User: The target is a Crp/Fnr family transcriptional regulator from Bacillota. Its site is mostly helical, bordered by loops and strands.

Target sequence: MHNPLFQNILPEDIPVMLKRLHAYTKSYPKEEYIRHAGDPADFIGIVESGSIHVLQDDYYGNRNITASISEGSLFGEAFVCAGIPHLPVDIVAAEDCNIMFLNGKKLLNTCDNGCEFHHTLIRNLLGIVAQNNMYLNQKIKYTSRKTTREKLMAYLTDQAKMKGSNDFTISFNRQELADYLGVERSAMSAELGKLTKLGILQTQRSHFTLLKPLD

Starting minibinder: SDMLYAELERRWLDAVNRGDNDLALELIIQLLEIVSGFSGEPARRLRRAFRRFLRIRRSGASTSRALRRVVRAYLAFAGAQQLANEAKLRRLNS

A model of the two together, with the target as the first chain:
Amino acid sequence: MHNPLFQNILPEDIPVMLKRLHAYTKSYPKEEYIRHAGDPADFIGIVESGSIHVLQDDYYGNRNITASISEGSLFGEAFVCAGIPHLPVDIVAAEDCNIMFLNGKKLLNTCDNGCEFHHTLIRNLLGIVAQNNMYLNQKIKYTSRKTTREKLMAYLTDQAKMKGSNDFTISFNRQELADYLGVERSAMSAELGKLTKLGILQTQRSHFTLLKPLD
Amino acid sequence: SDMLYAELERRWLDAVNRGDNDLALELIIQLLEIVSGFSGEPARRLRRAFRRFLRIRRSGASTSRALRRVVRAYLAFAGAQQLANEAKLRRLNS
């Protein structure tokens, strides 16, 4: 069992923990609904294998995939933590998957004995939600910019600050960076070419050198 | 700034993973002070839980129950923030 929620829990404690959390596993074939909007939000799901999609209608009534969650990751934790009683989303198997479900109330309300693994579980959940918020805040920052140039420069200047250098390598290739910034790959490549021609930056593959600020 | 927030978050995750409850709580408090936009009922409940914890700690009484309440209030705050951030991102992408 490899997921961040169970990190640093002794192997001998796992069976007791799963029993106390009323854990159960269920398999879903691709495209089967796992949960529907309106269902009780009383669980935390762990994707043991495969992947799932979170679906919600937009303002125009179109159904949109709002999240894709793969092996080792959680879903439903935000609703349980926030105390939201009913799901506002559908959850669907994106491929054949196995899901472990944990009782949300049991997880949040520590056992009477003050079990050591339960303290570790809560600390792990804190870390997961905090890291999710950090990722989302960064993505909101870049997505809020109006142009591809603005999105790129906001991201690249943040990278330079975080790494303490104007000469750095990022973990994304071109397609991954375009996806992360929510832009067309071709438009991004053209913009990088323009910024290079202007002497603002140089780049090759995932390597970047920031040369001067935008005017 | 995002850089200070990221460093405090990293230290907090380390403290959580080690089981250092006092340090983890102190870092949560610093993260909350830095995160702009503390508004709404989850944030108010978290600040109240924090003030209650400090009062009990100053008195010399056991703080274990108060710490659990702070942690639960933080989870409620952080969960609400995650839902709000997801909704905001959906609107920006629509």

How should I read the results?

Model: All structures and binding effects here are computed, not measured. Each candidate is compared with the working design, the best so far.

User: How would the binder fare with V16F, L83N and N85I?

Model: Likely worse than the start. Binder Phe16 adds contact with target Leu126, and binder Asn83 puts a polar group against target Phe79 and Ile84. Binder Ile85 cannot keep the hydrogen bonds to target Asn133 and Asn137. No single substitution can be blamed.

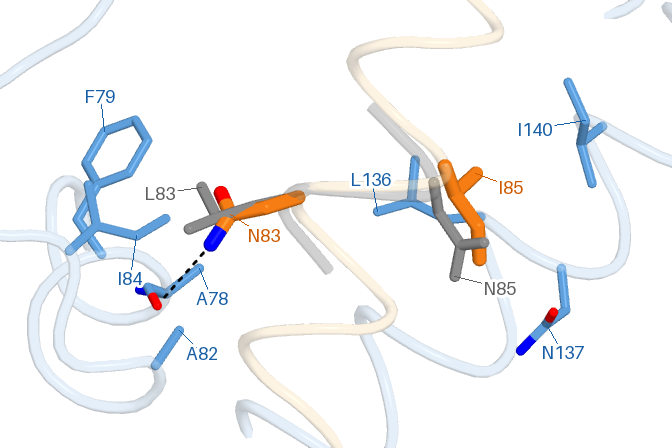
N85I and L83N near target Phe79, Ile84 and Asn137, with old side chains gray, new ones orange and target residues blue. Only one of the repeated predictions is pictured each time, with dashes for its possible hydrogen bonds; the description keeps to bonds found in a majority of the models.

User: Do G19E, A78Y and L92V weaken or strengthen binding?

Model: Predicted binding is far weaker. Binder Tyr78 brings a large ring against target Val129 and Asn133, possibly crowding them, while the shorter binder Val92 loses target Ile140 and Ser144. Binder position 19 makes no lasting contact.

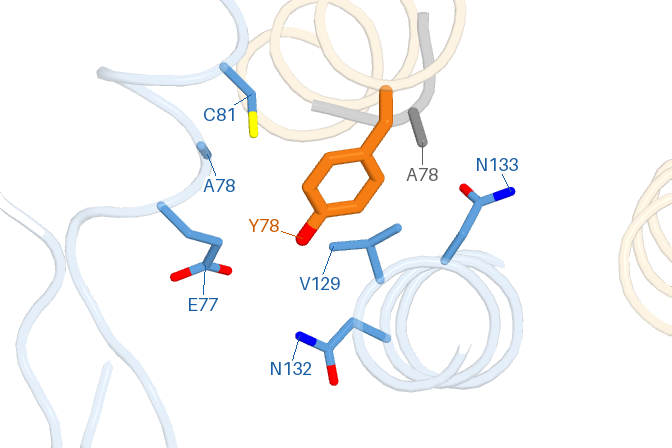
A78Y beside target Val129, Asn132 and Asn133.

User: Evaluate Q81M, N85H and R90K.

Model: This candidate probably underperforms. Binder Met81 rests against target Asn133, but binder His85 loses the hydrogen bond to target Asn137. Binder Lys90 trades contact with target Thr66 for a hydrogen bond to target Gln56.

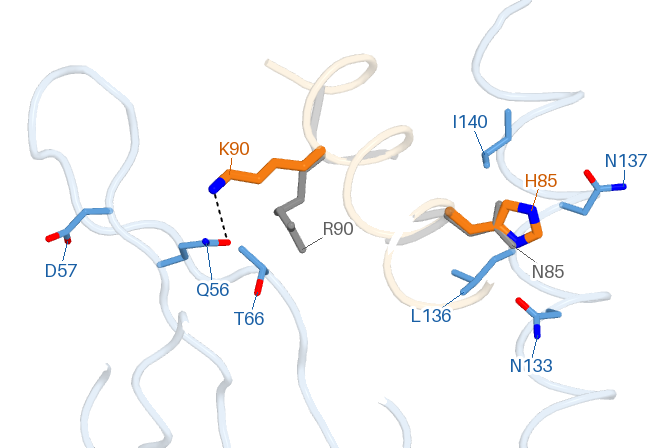
N85H and R90K with target Gln56, Thr66, Asn133 and Asn137.

User: How do Y5I and E9Y affect recognition?

Model: Predicted recognition improves, and both substitutions enter the working design. Binder position 9 shifts from target Ala130 to Leu126, a nonpolar residue that plausibly suits an aromatic ring. Binder Asp14 also gains a salt bridge with target Arg123. Binder position 5 stays off the interface, though an indirect effect is possible.

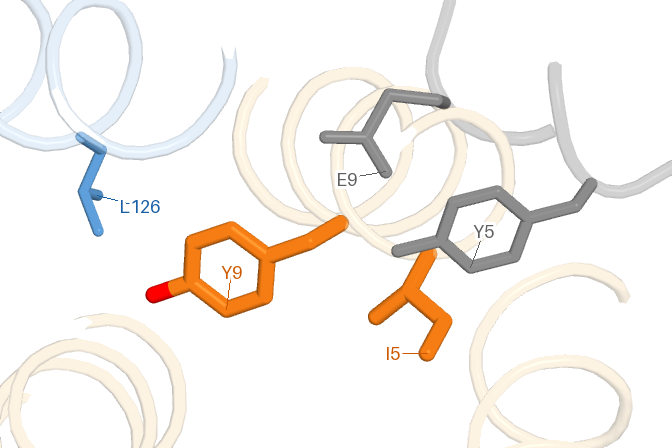
E9Y and Y5I with target Leu126, the old binder overlaid on the new pose.

User: How would L13Y with I29S fare?

Model: Likely on par, so neither is kept. Binder Tyr13 hydrogen-bonds to target His119, which leucine does not reach, yet no overall gain follows. Binder position 29 has no lasting target partner.

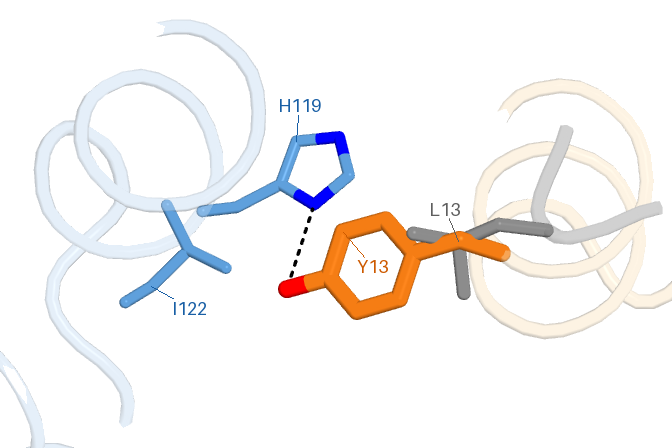
L13Y near target His119 and Ile122.

User: Is binding weaker or stronger with Q82T and R90Q?

Model: Weaker, the predictions say. Binder Gln82 hydrogen-bonds to target Glu77 and Asn132, whereas threonine, perhaps too short, bonds to target Asn133 instead. Binder position 90 moves its hydrogen bond from target Gln56 to the backbone of target Asp57.

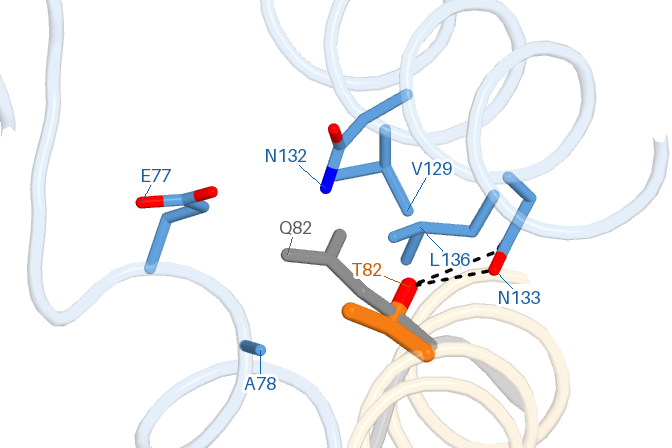
Q82T among target Glu77, Asn132 and Asn133.

User: Assess D14G, A80V and Q82N.

Model: They probably fall short of the working design. Binder Val80 meets target Ala82, but binder Gly14 gives up the salt bridge to target Arg123, and binder Asn82 misses target Glu77 and Asn132. Either loss could matter, as could glycine's tendency to loosen helices.

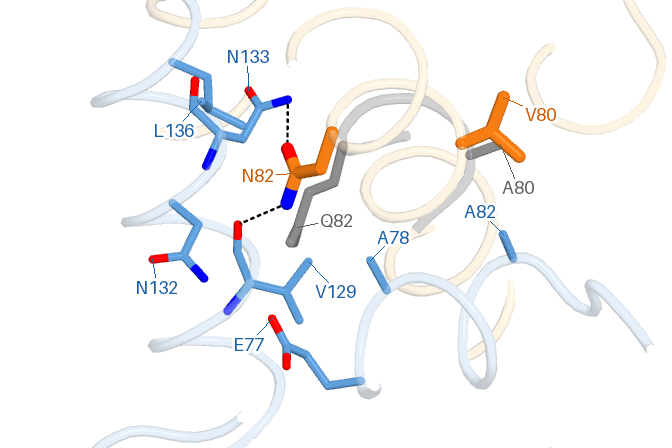
Q82N and A80V with target Glu77, Ala82 and Asn132.

User: What happens to recognition with G79Q and L92W?

Model: It is predicted to suffer greatly. No reliable pose emerges, so the new contacts are unknown. Binder Gly79 lies close to target Ala78, Cys81 and Ala82, and binder Leu92 against target Ile140 and Thr143, so the larger replacements may not fit.

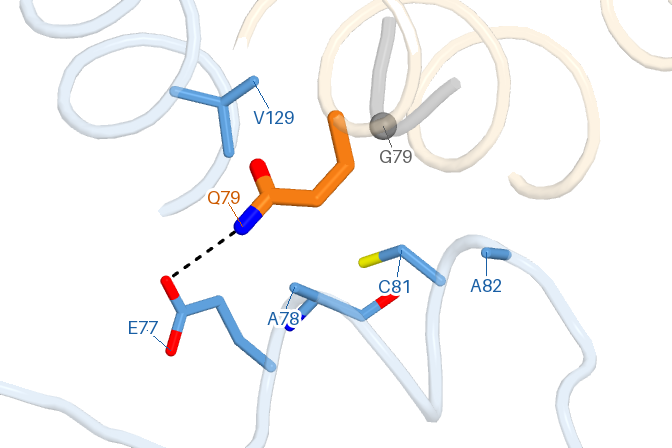
G79Q near target Ala78, Cys81, Ala82 and Val129.

User: Were the binder to carry Y9L, R10L and L13Y, how would it do?

Model: Likely better, and all three join the working design. Binder Leu9 retains contact with target Leu126. Binder Leu10 removes a positive charge near target Arg123 and nestles against that residue, Leu126 and Gly127. Binder Tyr13 hydrogen-bonds to target His119 and covers target Ile122, Arg123 and Leu126. Since L13Y brings no gain alongside I29S, relief of charge repulsion may contribute, though nothing isolates it.

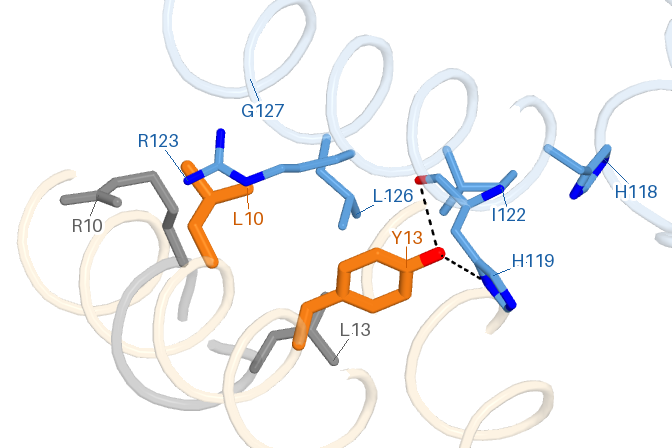
L13Y and R10L with target His119, Ile122, Arg123 and Leu126.

User: Do Q81L and N93L make a weaker or stronger binder?

Model: An equivalent one, by prediction. The leucines turn glancing contacts with target Asn133 and Thr143 into fuller ones, while binder Leu92 loses that threonine.

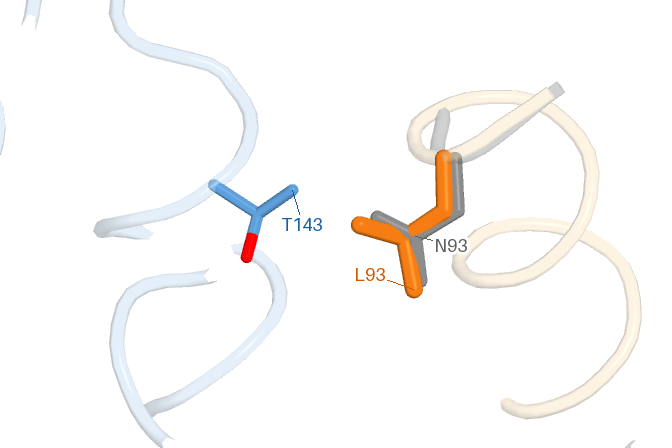
N93L beside target Thr143.

User: Evaluate L4T, G79A and N93L.

Model: They probably match the working design. Binder Ala79 fits its methyl against target Ala78, Cys81 and Ala82, and binder Leu93 meets target Thr143. Hydrogen bonds to target Glu77 and Cys81 disappear, perhaps offsetting this. Binder position 4 remains outside the interface.

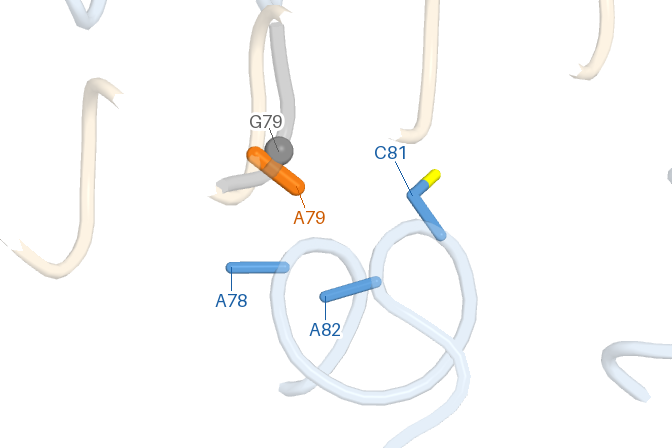
G79A with target Ala78, Cys81 and Ala82.

User: What is the effect of A78L and L89K on recognition?

Model: Modelled recognition suffers. Binder Leu78 adds contact with target Ala130. Binder Lys89 loses leucine's packing against target Lys139, Ile140 and Thr143 and brings a like charge near that lysine, a plausible cause. Bulk at binder position 78 may also cost something.

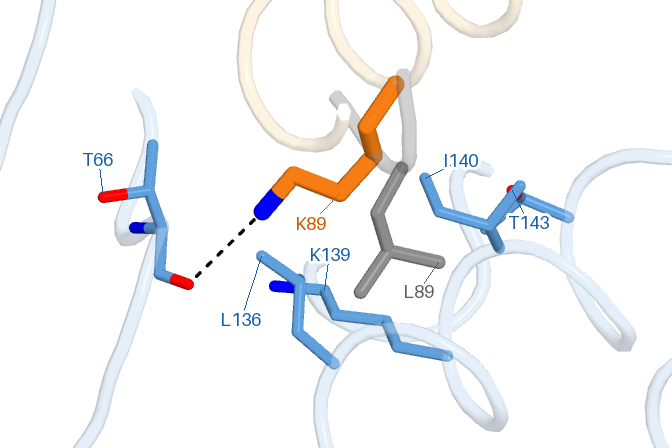
L89K near target Thr66, Lys139, Ile140 and Thr143.

User: How would just G79A and N93L fare?

Model: Likely level with the working design. Both add the same packing as before, while binder Arg72 and Ala76 lose hydrogen bonds to the backbone of target Cys81. Omitting L4T appears to matter little.

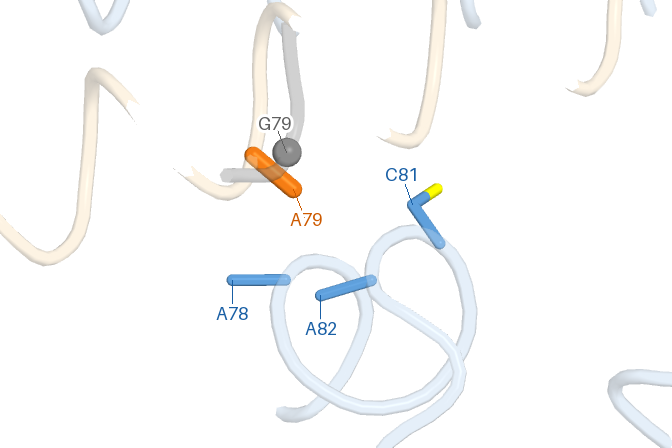
G79A facing target Ala78, Cys81 and Ala82.

User: Do N17E and Q82N weaken or strengthen binding?

Model: They are expected to weaken it. Binder Glu17 gains a hydrogen bond to target His119, but binder Asn82 again loses target Glu77 and Asn132. Asparagine has glutamine's amide on a shorter chain, suggesting that reach matters.

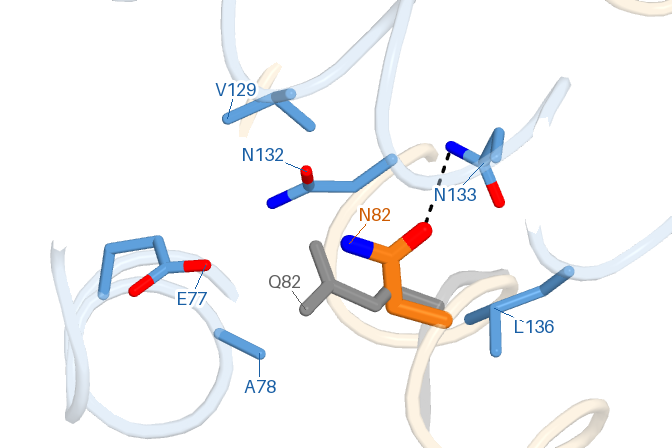
Q82N among target Glu77, Asn132 and Leu136.

User: Assess R51S with G79A.

Model: This candidate probably ties. Binder position 51 has no lasting target contact either way. Binder Ala79 again fills the space beside target Cys81 as nearby hydrogen bonds are lost.

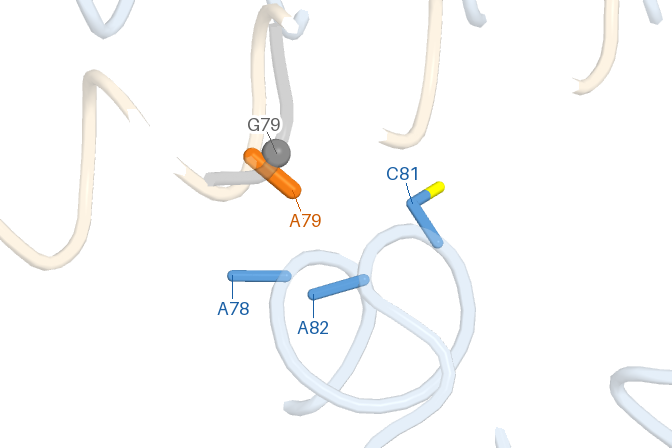
G79A alongside target Ala78, Cys81 and Ala82.

User: How does recognition respond to L25E, G79A and Q81L?

Model: It looks essentially unchanged in the predictions. Binder position 25 stays off the target, binder Leu81 only grazes target Asn133, and binder Ala79 packs as before. Binder Arg68 loses its salt bridge to target Asp112 without evident net cost.

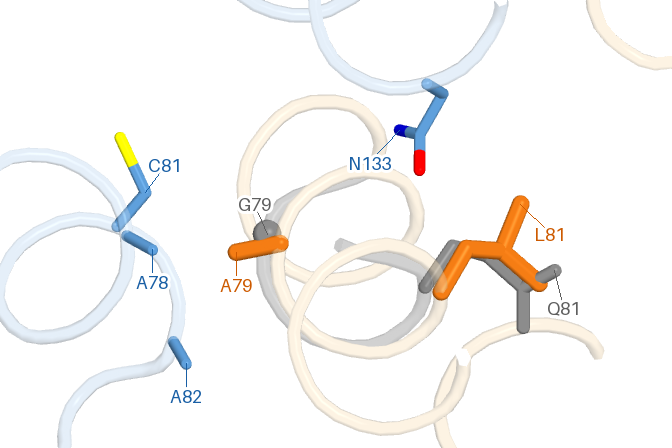
G79A and Q81L with target Ala78, Cys81, Ala82 and Asn133.

User: How would A76E and N85D fare?

Model: Likely on par. Binder Glu76 preserves the backbone hydrogen bond to target Cys81. Binder Asp85 still lies against target Leu136 and Ile140 but drops the bonds to target Asn133 and Asn137, so those seem dispensable here.

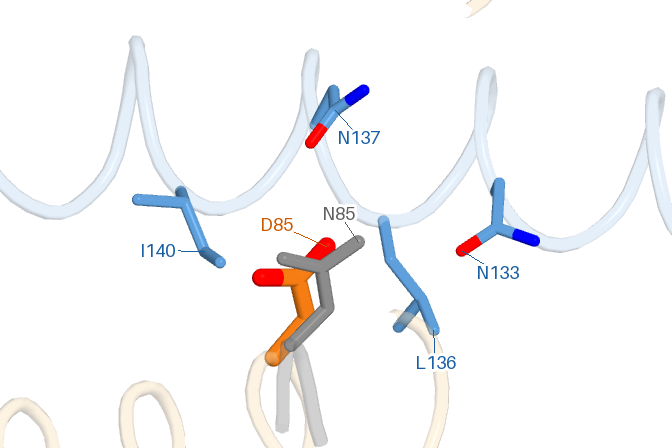
N85D near target Asn133, Leu136, Asn137 and Ile140.

User: Which design comes out best overall?

Model: The one carrying Y5I, E9L, R10L and L13Y relative to the start, which it is predicted to outperform by far.

Final sequence: SDMLIAELLLRWYDAVNRGDNDLALELIIQLLEIVSGFSGEPARRLRRAFRRFLRIRRSGASTSRALRRVVRAYLAFAGAQQLANEAKLRRLNS

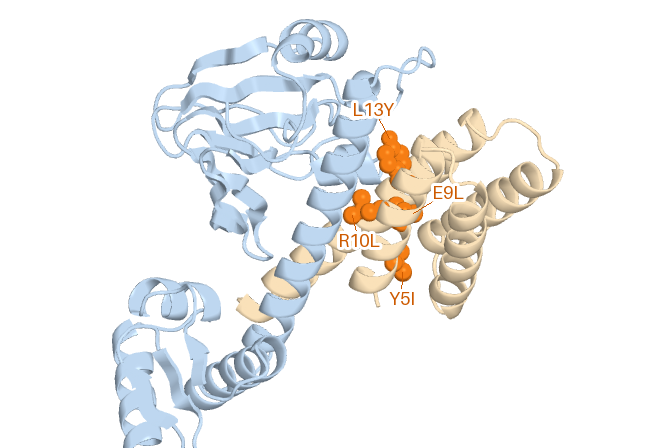
The final complex, with the target pale blue, the binder pale orange and side chains that differ from the start as orange spheres.

User: What does this target want from a binder?

Model: On the binder's first helix, the predictions favor leucines at 9 and 10 against target Leu126, tyrosine at 13 reaching target His119, and aspartate at 14 paired with target Arg123.

On the fourth helix, they favor keeping binder Leu75 against target Cys81, Leu125 and Leu126, and binder Gln82 reaching target Glu77 and Asn132. Binder positions 78 and 79 suit small residues, 85 accepts asparagine or aspartate, and leucines at 83, 89 and 92 cover the target around Phe79, Ile140 and Thr143.

They argue against shortening binder Gln82, adding bulk at binder 78 or 79, and placing positive charge near target Arg123 or Lys139. Because the substitutions come in groups, each of these preferences is an inference.